A histidine near the tip of a helix marks our site on uroporphyrinogen-III synthase from Staphylococcaceae. Facing it is a 77-residue minibinder. Every structure and every shift in binding here is computed, not measured.

The target reads: MKTNKKLKKVIVTQSHFNHKEADLDILHFPIISFEQLDFDKNKLNRTFDWVVITSKNTVTFFKDYLDQINYKNIASIGKTTTKALVEAGFKVDFEPSTYTQEGFMQEFNVDKDMCILYPASNEKRPLMRNFMVKHDAEVVEIDLYHPIGNKLSLEGIRNNLYEIDAITFSSPSGVHVFMQHFDKQDLEGITVATIGHVTRSALEAYGVLSIMPEQATLNSMIEMLEKELNE

The starting binder, our first incumbent, reads: MTEEDKKIAKKILKNYGDMSYDEREEAAKTLISFAVKDYKEGEITLEELYKKIEKYKNMLDFESLNPENIIKELENL

This is the structural model for those sequences.
Amino acid sequence: MKTNKKLKKVIVTQSHFNHKEADLDILHFPIISFEQLDFDKNKLNRTFDWVVITSKNTVTFFKDYLDQINYKNIASIGKTTTKALVEAGFKVDFEPSTYTQEGFMQEFNVDKDMCILYPASNEKRPLMRNFMVKHDAEVVEIDLYHPIGNKLSLEGIRNNLYEIDAITFSSPSGVHVFMQHFDKQDLEGITVATIGHVTRSALEAYGVLSIMPEQATLNSMIEMLEKELNE
Amino acid sequence: MTEEDKKIAKKILKNYGDMSYDEREEAAKTLISFAVKDYKEGEITLEELYKKIEKYKNMLDFESLNPENIIKELENL
């Protein structure tokens, strides 16, 4: 089993990489990253009945504030966010059975005059806030972070692109950012993988063909590449 | 919508909150692409298409770093 075989090199551009094992040499260059925004800290000077957390990014950027504010309960949108909260040392008091905003709204009980803290992306959709306000809660919103093109990753890709066997794309936004900084000729001789047909179509619009897994997940894409590159 | 498309849509709508940001963008735009296909085949109106686009945008934490119109982006499929 253990040969001195050189592992195939793969660039993964997905914003979060949590694939445990592969028979590949994986270079993680997240092409889209997230940057914390400055916000009015006085919004935190009160006691909250609930803190509603809908993303791992919220945990990343807000965990130090959670240690310092007064709250009774934490609600999570789903298992991935719950796992991040527990790993950061927080108890999760509510998680819906269906990991969607609709599932959350169907199962989460909002009482009149609850004070709810809602820290999330500056592009968070009004659906969640409107639900809570409709039930007469006071919602304190924090515009906590926003997405950006990752300049360090783009530099890392540029420095490694001619040494790799494959590159992955996990969203149309990632494709567009890549193609703003590179040409299709830069991908010659490289296996290109896309997470799904929408991302594949975004690349095809630039004249780049790709292979695609049966399921639109990072794990399925990596498993496909492991098979394709190692035969 | 084909039966395969319906199965994909049902799976997405049950669990998108547990997807990564990238996976949610792919998933939401997959649902929009199904709606665009239905519109092109005359199964829904333009008004119904725009309603579905707005509905599925609610799955996204951000629309896109590229400000192009989603319909124009998907017309190249």
């Amino acid at each position: 089993m253990k040969t001195n075989k050189k592992l195939k090199k793969v660039i993964v551009t997905q914003s979060h990489f949590n694939h445990k094992e592969a028979d590949l040499d994986i270079l993680h260059f997240p092409i889209i990253s997230f940057e914390q925004l400055d916000f009015d800290k006085n919004k935190l000077n009160r006691t909250f009945d609930w803190v509603v957390i809908t993303s791992k990014n919220t945990v990343t950027f807000f965990k130090d504030y959670l240690d310092q504010i007064n709250y009774k309960n934490i609600a999570s949108i789903g298992k991935t966010t719950t796992k991040a909260l527990v790993e950061a040392g927080f108890k999760v008091d509510f998680e819906p059975s269906t990991y969607t905003q609709e599932g959350f709204m169907q199962e989460f009980n909002v009482d009149k005059d609850m004070c709810i803290l809602y820290p999330a992306s500056n592009e968070k959709r009004p659906l969640m806030r409107n639900f809570m306000v409709k039930h007469d809660a006071e919602v304190v919103e924090i515009d906590l972070y926003h997405p950006i093109g990752n300049k360090l990753s783009l530099e890392g890709i540029r420095n490694n692109l001619y040494e790799i066997d494959a590159i992955t794309f996990s969203s149309p936004s990632g494709v567009h950012v890549f193609m703003q900084h590179f040409d299709k000729q830069d991908l010659e001789g490289i296996t290109v993988a896309t997470i799904g047909h929408v991302t594949r179509s975004a690349l095809e619009a630039y004249g780049v063909l790709s292979i695609m897994p049966e399921q639109a997940t990072l794990n399925s894409m990596i498993e496909m590449l492991e098979k394709e590159l190692n035969e | 919508m084909t039966e395969e498309d319906k199965k994909i849509a049902k799976k997405i709508l049950k669990n998108y909150g547990d997807m990564s940001y990238d996976e949610r963008e792919e998933a939401a735009k997959t649902l929009i692409s199904f709606a665009v296909k239905d519109y092109k085949e005359g199964e829904i109106t333009l008004e119904e298409l725009y309603k579905k686009i707005e509905k599925y945008k609610n799955m996204l934490d951000f629309e896109s770093l590229n400000p192009e119109n989603i319909i124009k982006e998907l017309e190249n499929l």

Round one makes the binder changes p.Ser33Arg/p.Glu63Ile/p.Leu65His. Ser33, in helix 2, hydrogen-bonds to that histidine, target His197. Loop residue Glu63 forms a salt bridge with target Arg125, while Leu65 has no lasting partner. For this variant, predicted association is strongly disfavored relative to the incumbent. No reliable pose emerges. Arginine may be too bulky for the serine's place, but any of the changes could be responsible.

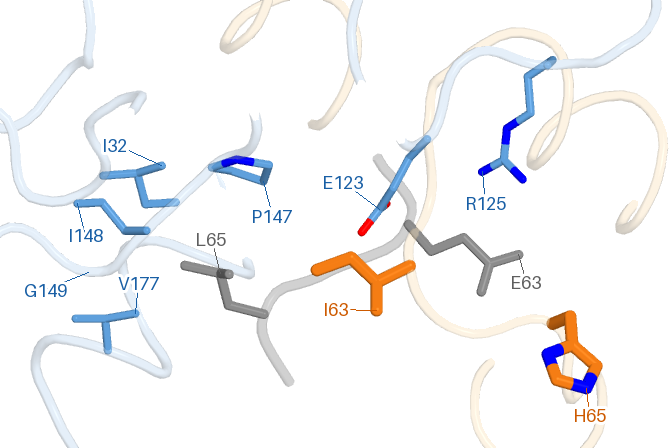
Here are p.Glu63Ile/p.Leu65His on the earlier pose, old side chains gray and new ones orange, with target residues including Glu123 and Arg125 in blue. Dashes in these pictures mark polar contacts in a single prediction; only those that persist from model to model count as bonds in the text.

Round two is p.Glu23Ala/p.Phe62Tyr/p.Leu77Ser. Glu23, in helix 2, hydrogen-bonds to the backbone of target Leu218, loop residue Phe62 rests against target Glu123 and Pro147, and terminal Leu77 meets target Ser201. Judged against the incumbent, the set confers diminished predicted binding. The binder's placement becomes uncertain, perhaps because the shorter side chains give up a hydrogen bond and some packing.

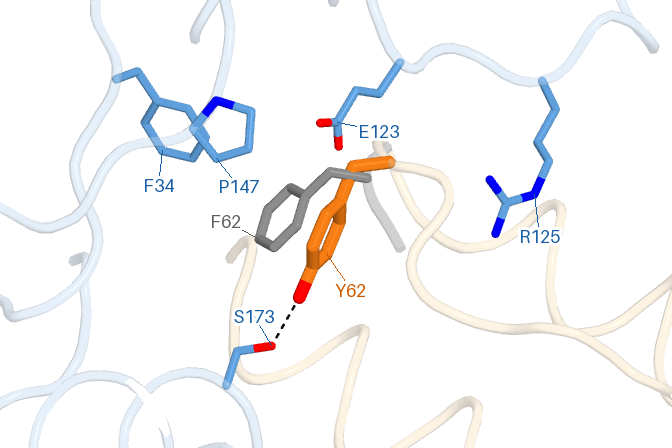
We see p.Phe62Tyr with target Phe34, Glu123, Arg125 and Pro147.

Round three is p.Asp22Glu/p.Ser64Asp. Asp22, in helix 2, lies against target Gln14 and Ser170 and hydrogen-bonds to target Ser15; loop residue Ser64 has no regular contact. The expected effect on affinity is beneficial, and this becomes the incumbent. Glu22 keeps those bonds and adds packing against target Ser15 and Ser171. Binder Lys14 gains a backbone bond to target Tyr99, while binder Glu63 loses its salt bridge. Glutamate's reach may help here, though Asp64 could also contribute.

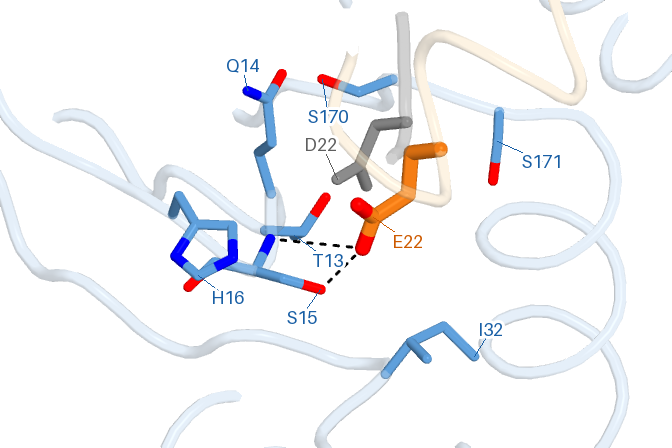
Target Gln14, Ser15, Ser170 and Ser171 surround p.Asp22Glu.

Round four is p.Lys14Val/p.Glu22Gln. Lys14, in helix 1, holds that bond to target Tyr99, and Glu22 sits among the target serines. As far as binding goes, the pair is predicted to be highly detrimental. No convincing complex results. Glutamine has glutamate's shape without its charge, so the pocket may prefer an acid, although valine could also unsettle the helix.

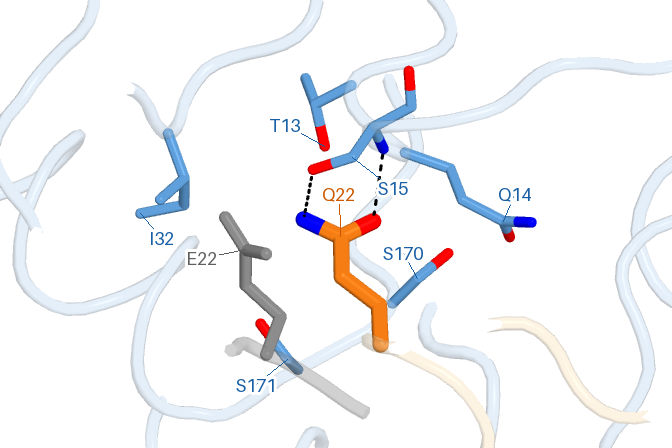
This is p.Glu22Gln beside target Gln14, Ser15 and Ser170.

Round five is p.Ser20Asp/p.Phe62Tyr, both in loops. Ser20 now only brushes target Gln14 and His16, and Phe62 has no persistent contact. The variant is predicted to bind better, and both changes carry forward. Asp20 nestles against target Gln14 with a hydrogen bond, while Tyr62 grazes target Arg125 and Ser173. The pose shifts, bringing binder Lys57 and Asn58 to target Arg125 and breaking helix 1's backbone bonds to target Tyr99. Aspartate is a good acceptor for glutamine's amide, which may explain part of the gain.

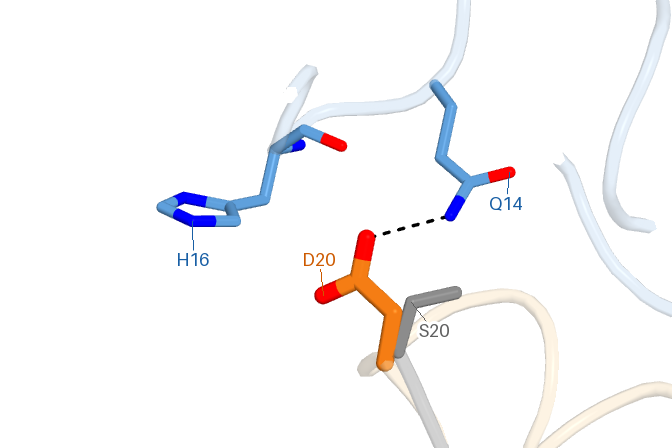
With the old binder laid onto the new pose, p.Ser20Asp appears beside target Gln14 and His16.

Round six is p.Glu63Asp/p.Glu73Phe. Glu63 skims a target patch including Glu123, Arg125 and Tyr145; Glu73, in helix 4, just reaches target Pro172. For this binder, modelled association is heavily disfavored against the incumbent. Asp63 only brushes target Glu123, and Phe73 settles on target Val198. Binder Glu23 and Glu25 lose hydrogen bonds to target Leu218 and Ser171, respectively, so the new hydrophobic contact may come at helix 2's expense.

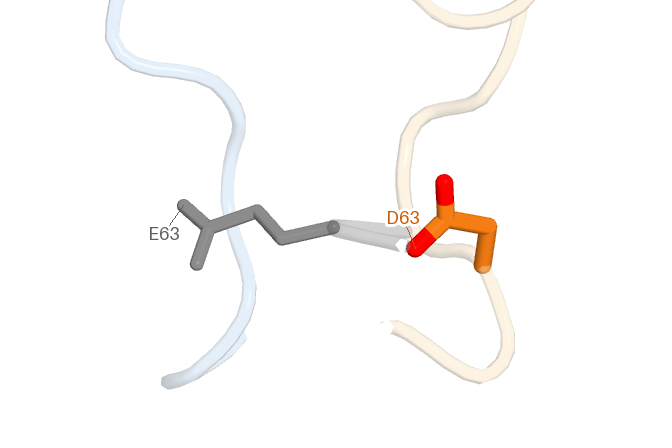
Here p.Glu63Asp is shown with the old binder on the new pose and no target residue near enough to draw.

Round seven is p.Glu26Gln/p.Glu63Ser/p.Asp64Pro. Glu26, in helix 2, hydrogen-bonds to the backbone of target His197, Val198 and Thr199, and to that threonine's hydroxyl. Glu63 has its glancing contacts, and Asp64 sits near the like-charged target Glu123. Against the incumbent, the set confers greatly diminished predicted binding. Gln26 keeps the hydroxyl bond but loses the backbone ones; Ser63's backbone bonds to target Glu123, and Pro64 grazes target Arg125. The start of a helix exposes backbone NH groups, and a neutral amide probably caps them less well than a carboxylate.

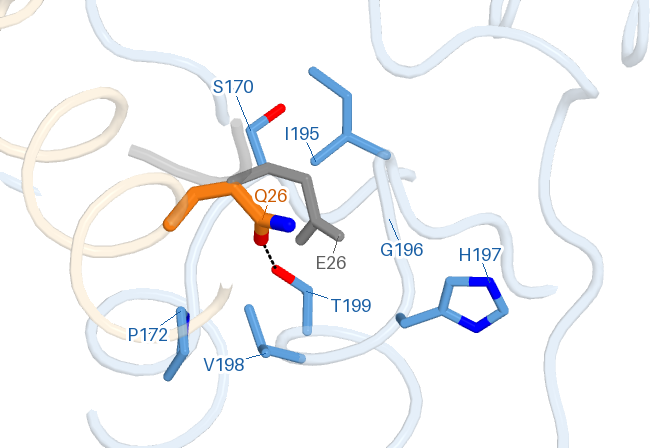
Target His197, Val198 and Thr199 accompany p.Glu26Gln.

Round eight is p.Leu65Asn/p.Leu77Asn. Leu65 has no settled partner, and Leu77 leans on target Ser201. The computed effect on affinity is severely detrimental. Asn77 still meets that serine, Asn65 reaches target Pro126, and binder Asp20 loses its packing against target Gln14. These contacts hardly explain so large a drop; the leucines may support the binder's own fold.

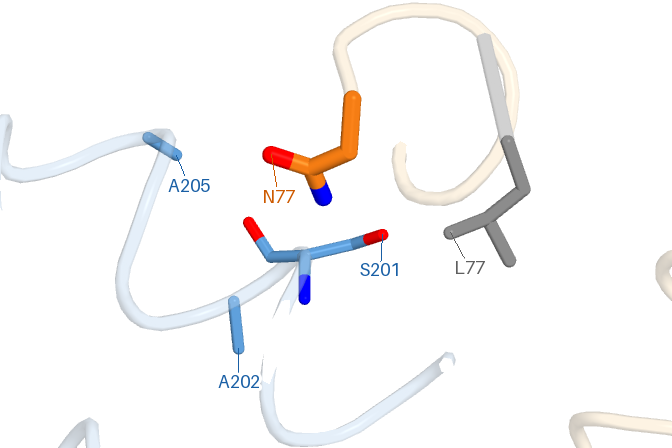
We see p.Leu77Asn near target Ser201, Ala202 and Ala205, with the old binder on the new pose.

Round nine is p.Glu26Ser/p.Glu63Leu/p.Glu73Gln. Glu26 caps the target helix, Glu63 skims the patch around target Arg125, and Glu73 brushes target Pro172. For binding, the combination is predicted to be very detrimental. The binder cannot be placed with confidence. Serine is plausibly too short, as well as uncharged, to supply the cap.

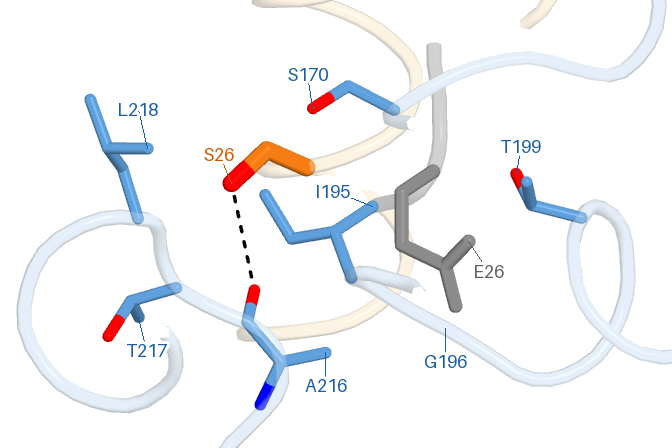
This is p.Glu26Ser with target Ile195, Gly196 and Thr199.

Round ten is p.Glu22His/p.Lys55Arg/p.Leu65Asn. Glu22 bonds to target Ser15, Lys55 in helix 3 lightly touches target Glu102, and Leu65 remains unengaged. The variant is expected to bind far worse. There is no dependable pose to inspect, but a largely neutral ring would seem a poor substitute for an acid among the target's serines.

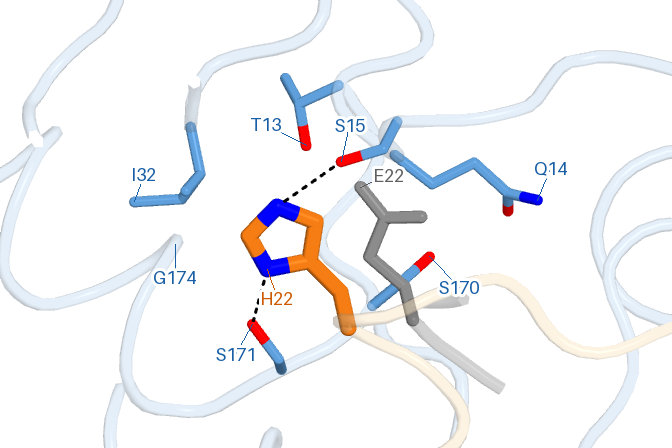
Target Gln14, Ser15, Ser170 and Ser171 frame p.Glu22His.

Round eleven is p.Tyr21Pro/p.Tyr62Arg/p.Leu65Val. Tyr21, in helix 2, lies against target Phe34, Tyr62 grazes target Arg125 and Ser173, and Leu65 has no stable contact. For this binder, predicted association is strongly disfavored relative to the incumbent. Pro21 scarcely reaches the phenylalanine, neither Arg62 nor Val65 engages, and binder Glu25 loses its bond to target Ser171. Lost aromatic packing is one likely cost, and target Arg125 may repel the new arginine.

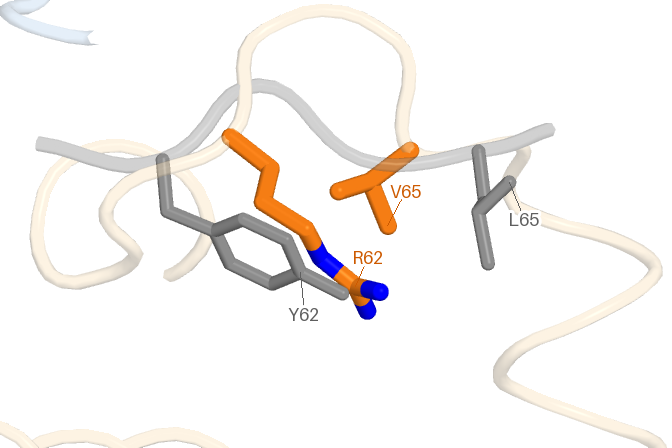
Here are p.Tyr62Arg/p.Leu65Val, with the old binder on the new pose and no target residue within drawing range.

Round twelve is p.Glu25His/p.Glu26Trp. Glu25, in helix 2, hydrogen-bonds to target Ser171 and Ser173, including the latter's backbone, while Glu26 caps the helix at target His197. Judged against the incumbent, the pair confers much weaker modelled binding. No trustworthy arrangement is found. Bulky rings presumably cannot reproduce the way these carboxylates accept bonds from hydroxyls and backbone amides.

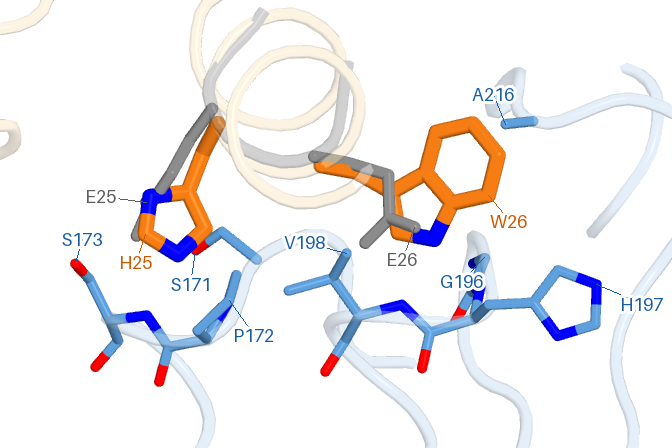
Laid onto the earlier pose, p.Glu25His/p.Glu26Trp appear with target Ser171, Ser173, His197 and Val198.

Round thirteen is p.Asn58Asp/p.Glu73Phe. Asn58, in helix 3, touches target Gln101 and hydrogen-bonds to target Arg125; Glu73 skims target Pro172. The expected effect on affinity is sharply detrimental, and the pose is unresolved. An acid might seem to suit arginine, so the contacts offer little explanation. Phe73 has now appeared in two poor variants, though never alone.

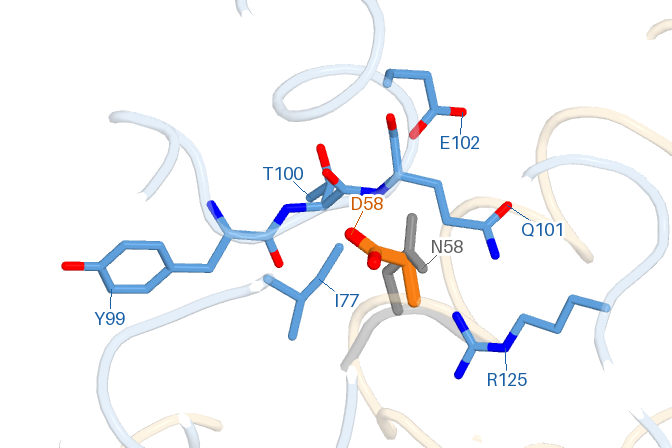
On the earlier pose, p.Asn58Asp sits among target Tyr99, Gln101, Glu102 and Arg125.

Round fourteen is p.Glu25Thr/p.Leu65Tyr/p.Leu74Glu. Glu25 bonds to target Ser171 and Ser173, Leu65 lacks a partner, and Leu74, in helix 4, brushes target Val198. As far as predicted binding goes, this is highly detrimental. No clear binding mode emerges. Threonine may fall short of the serines, and a charge at position 74 could disturb the binder's packing.

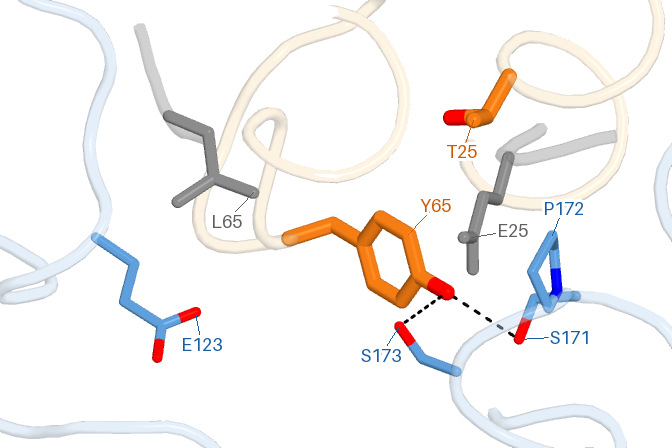
We see p.Glu25Thr/p.Leu65Tyr with target Glu123, Ser171, Pro172 and Ser173.

Round fifteen is p.Glu26Phe/p.Asp64Gln/p.Leu74Phe. Glu26 provides the helix cap, Asp64 lies near target Glu123, and Leu74 just meets target Val198. The variant is predicted to bind far worse. Its position is uncertain, but phenylalanine's ring cannot make the capping bonds, a loss that probably outweighs any relief of repulsion at position 64.

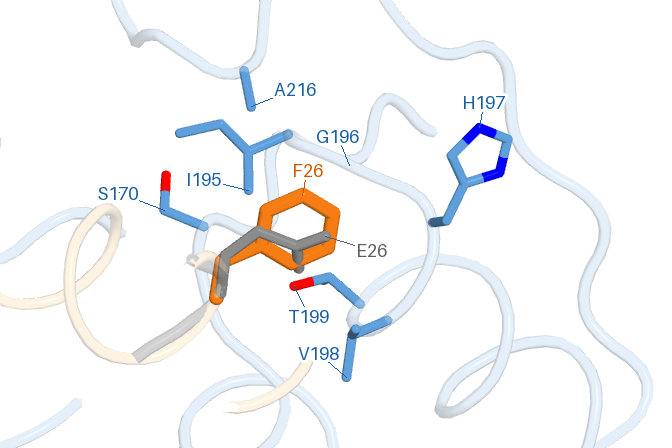
This is p.Glu26Phe on the earlier pose, beside target Ile195 through Thr199.

Round sixteen is p.Glu63Tyr/p.Leu65Ala/p.Pro67Asp. Glu63 loosely meets the patch around target Glu123; neither Leu65 nor Pro67, in helix 4, holds a contact. For this binder, predicted association is about on par with the incumbent, which stays. Tyr63 makes a backbone-to-backbone bond with target Glu123 and rests on target Arg125, while Ala65 and Asp67 remain unengaged. This stretch apparently tolerates some variety, and extra contacts need not bring a gain.

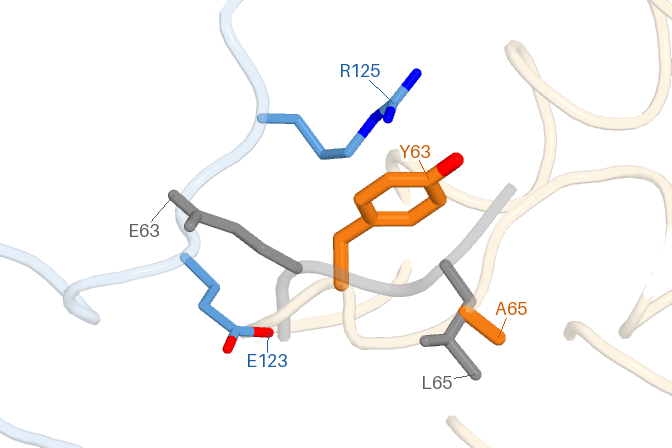
Target Glu123 and Arg125 accompany p.Glu63Tyr/p.Leu65Ala, with the old binder on the new pose.

Round seventeen is p.Gly17Pro/p.Glu22Asp/p.Glu63Asp. Gly17, in helix 1, no longer has a steady partner, Glu22 bonds to target Ser15, and Glu63 grazes target Tyr145 and its surroundings. Judged against the incumbent, the set confers improved predicted binding and is kept. Pro17 makes no lasting contact. Asp22 retains the bonds to target Ser15 and adds one to target Ser171, and Asp63 hydrogen-bonds to target Tyr145. The shorter acids may fit this pose better, but rounds three and six suggest that their value depends on the accompanying changes.

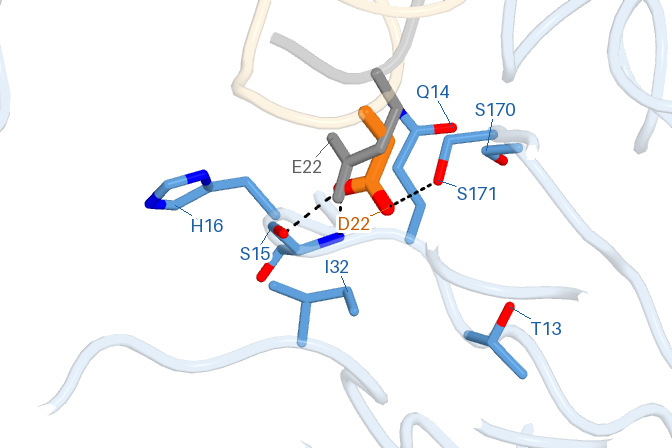
Here p.Glu22Asp lies among target Gln14, Ser15, Ser170 and Ser171.

That incumbent is the best design overall, predicted to bind far better than the start, with a confidently modelled interface. It carries p.Gly17Pro/p.Ser20Asp/p.Phe62Tyr/p.Glu63Asp/p.Ser64Asp, with position 22 back at aspartate.

Its sequence reads: MTEEDKKIAKKILKNYPDMDYDEREEAAKTLISFAVKDYKEGEITLEELYKKIEKYKNMLDYDDLNPENIIKELENL

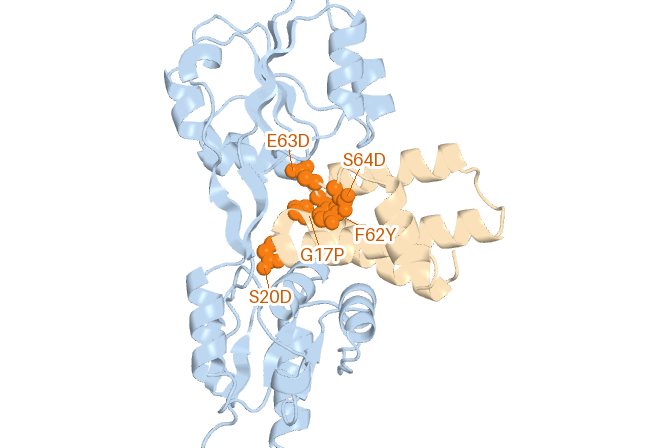
The whole final complex shows the target in pale blue and the binder in pale orange, with side chains that differ from the start as orange spheres.

So what does this target want? The predictions favor a row of acids in and just before the binder's helix 2. Glu26 caps the target helix at His197 through Thr199, Glu25 engages target Ser171 and Ser173, either acid at position 22 bonds to target Ser15, and Asp20 meets target Gln14. Among them, an aromatic side chain at position 21 covers target Phe34. Further out, binder Asn58 bonds to target Arg125, binder Asp63 bonds to target Tyr145 from a more tolerant position, and binder Leu77 lies against target Val198 and Ser201.

The predictions disfavor neutral or bulky replacements for the binder's acids at 22, 25 and 26, and also variants with proline at 21, phenylalanine at 73 or polar residues at 74 and 77. Since every change comes with others, each preference is an inference. The most consistent is to keep carboxylates where the target offers backbone amides and hydroxyls.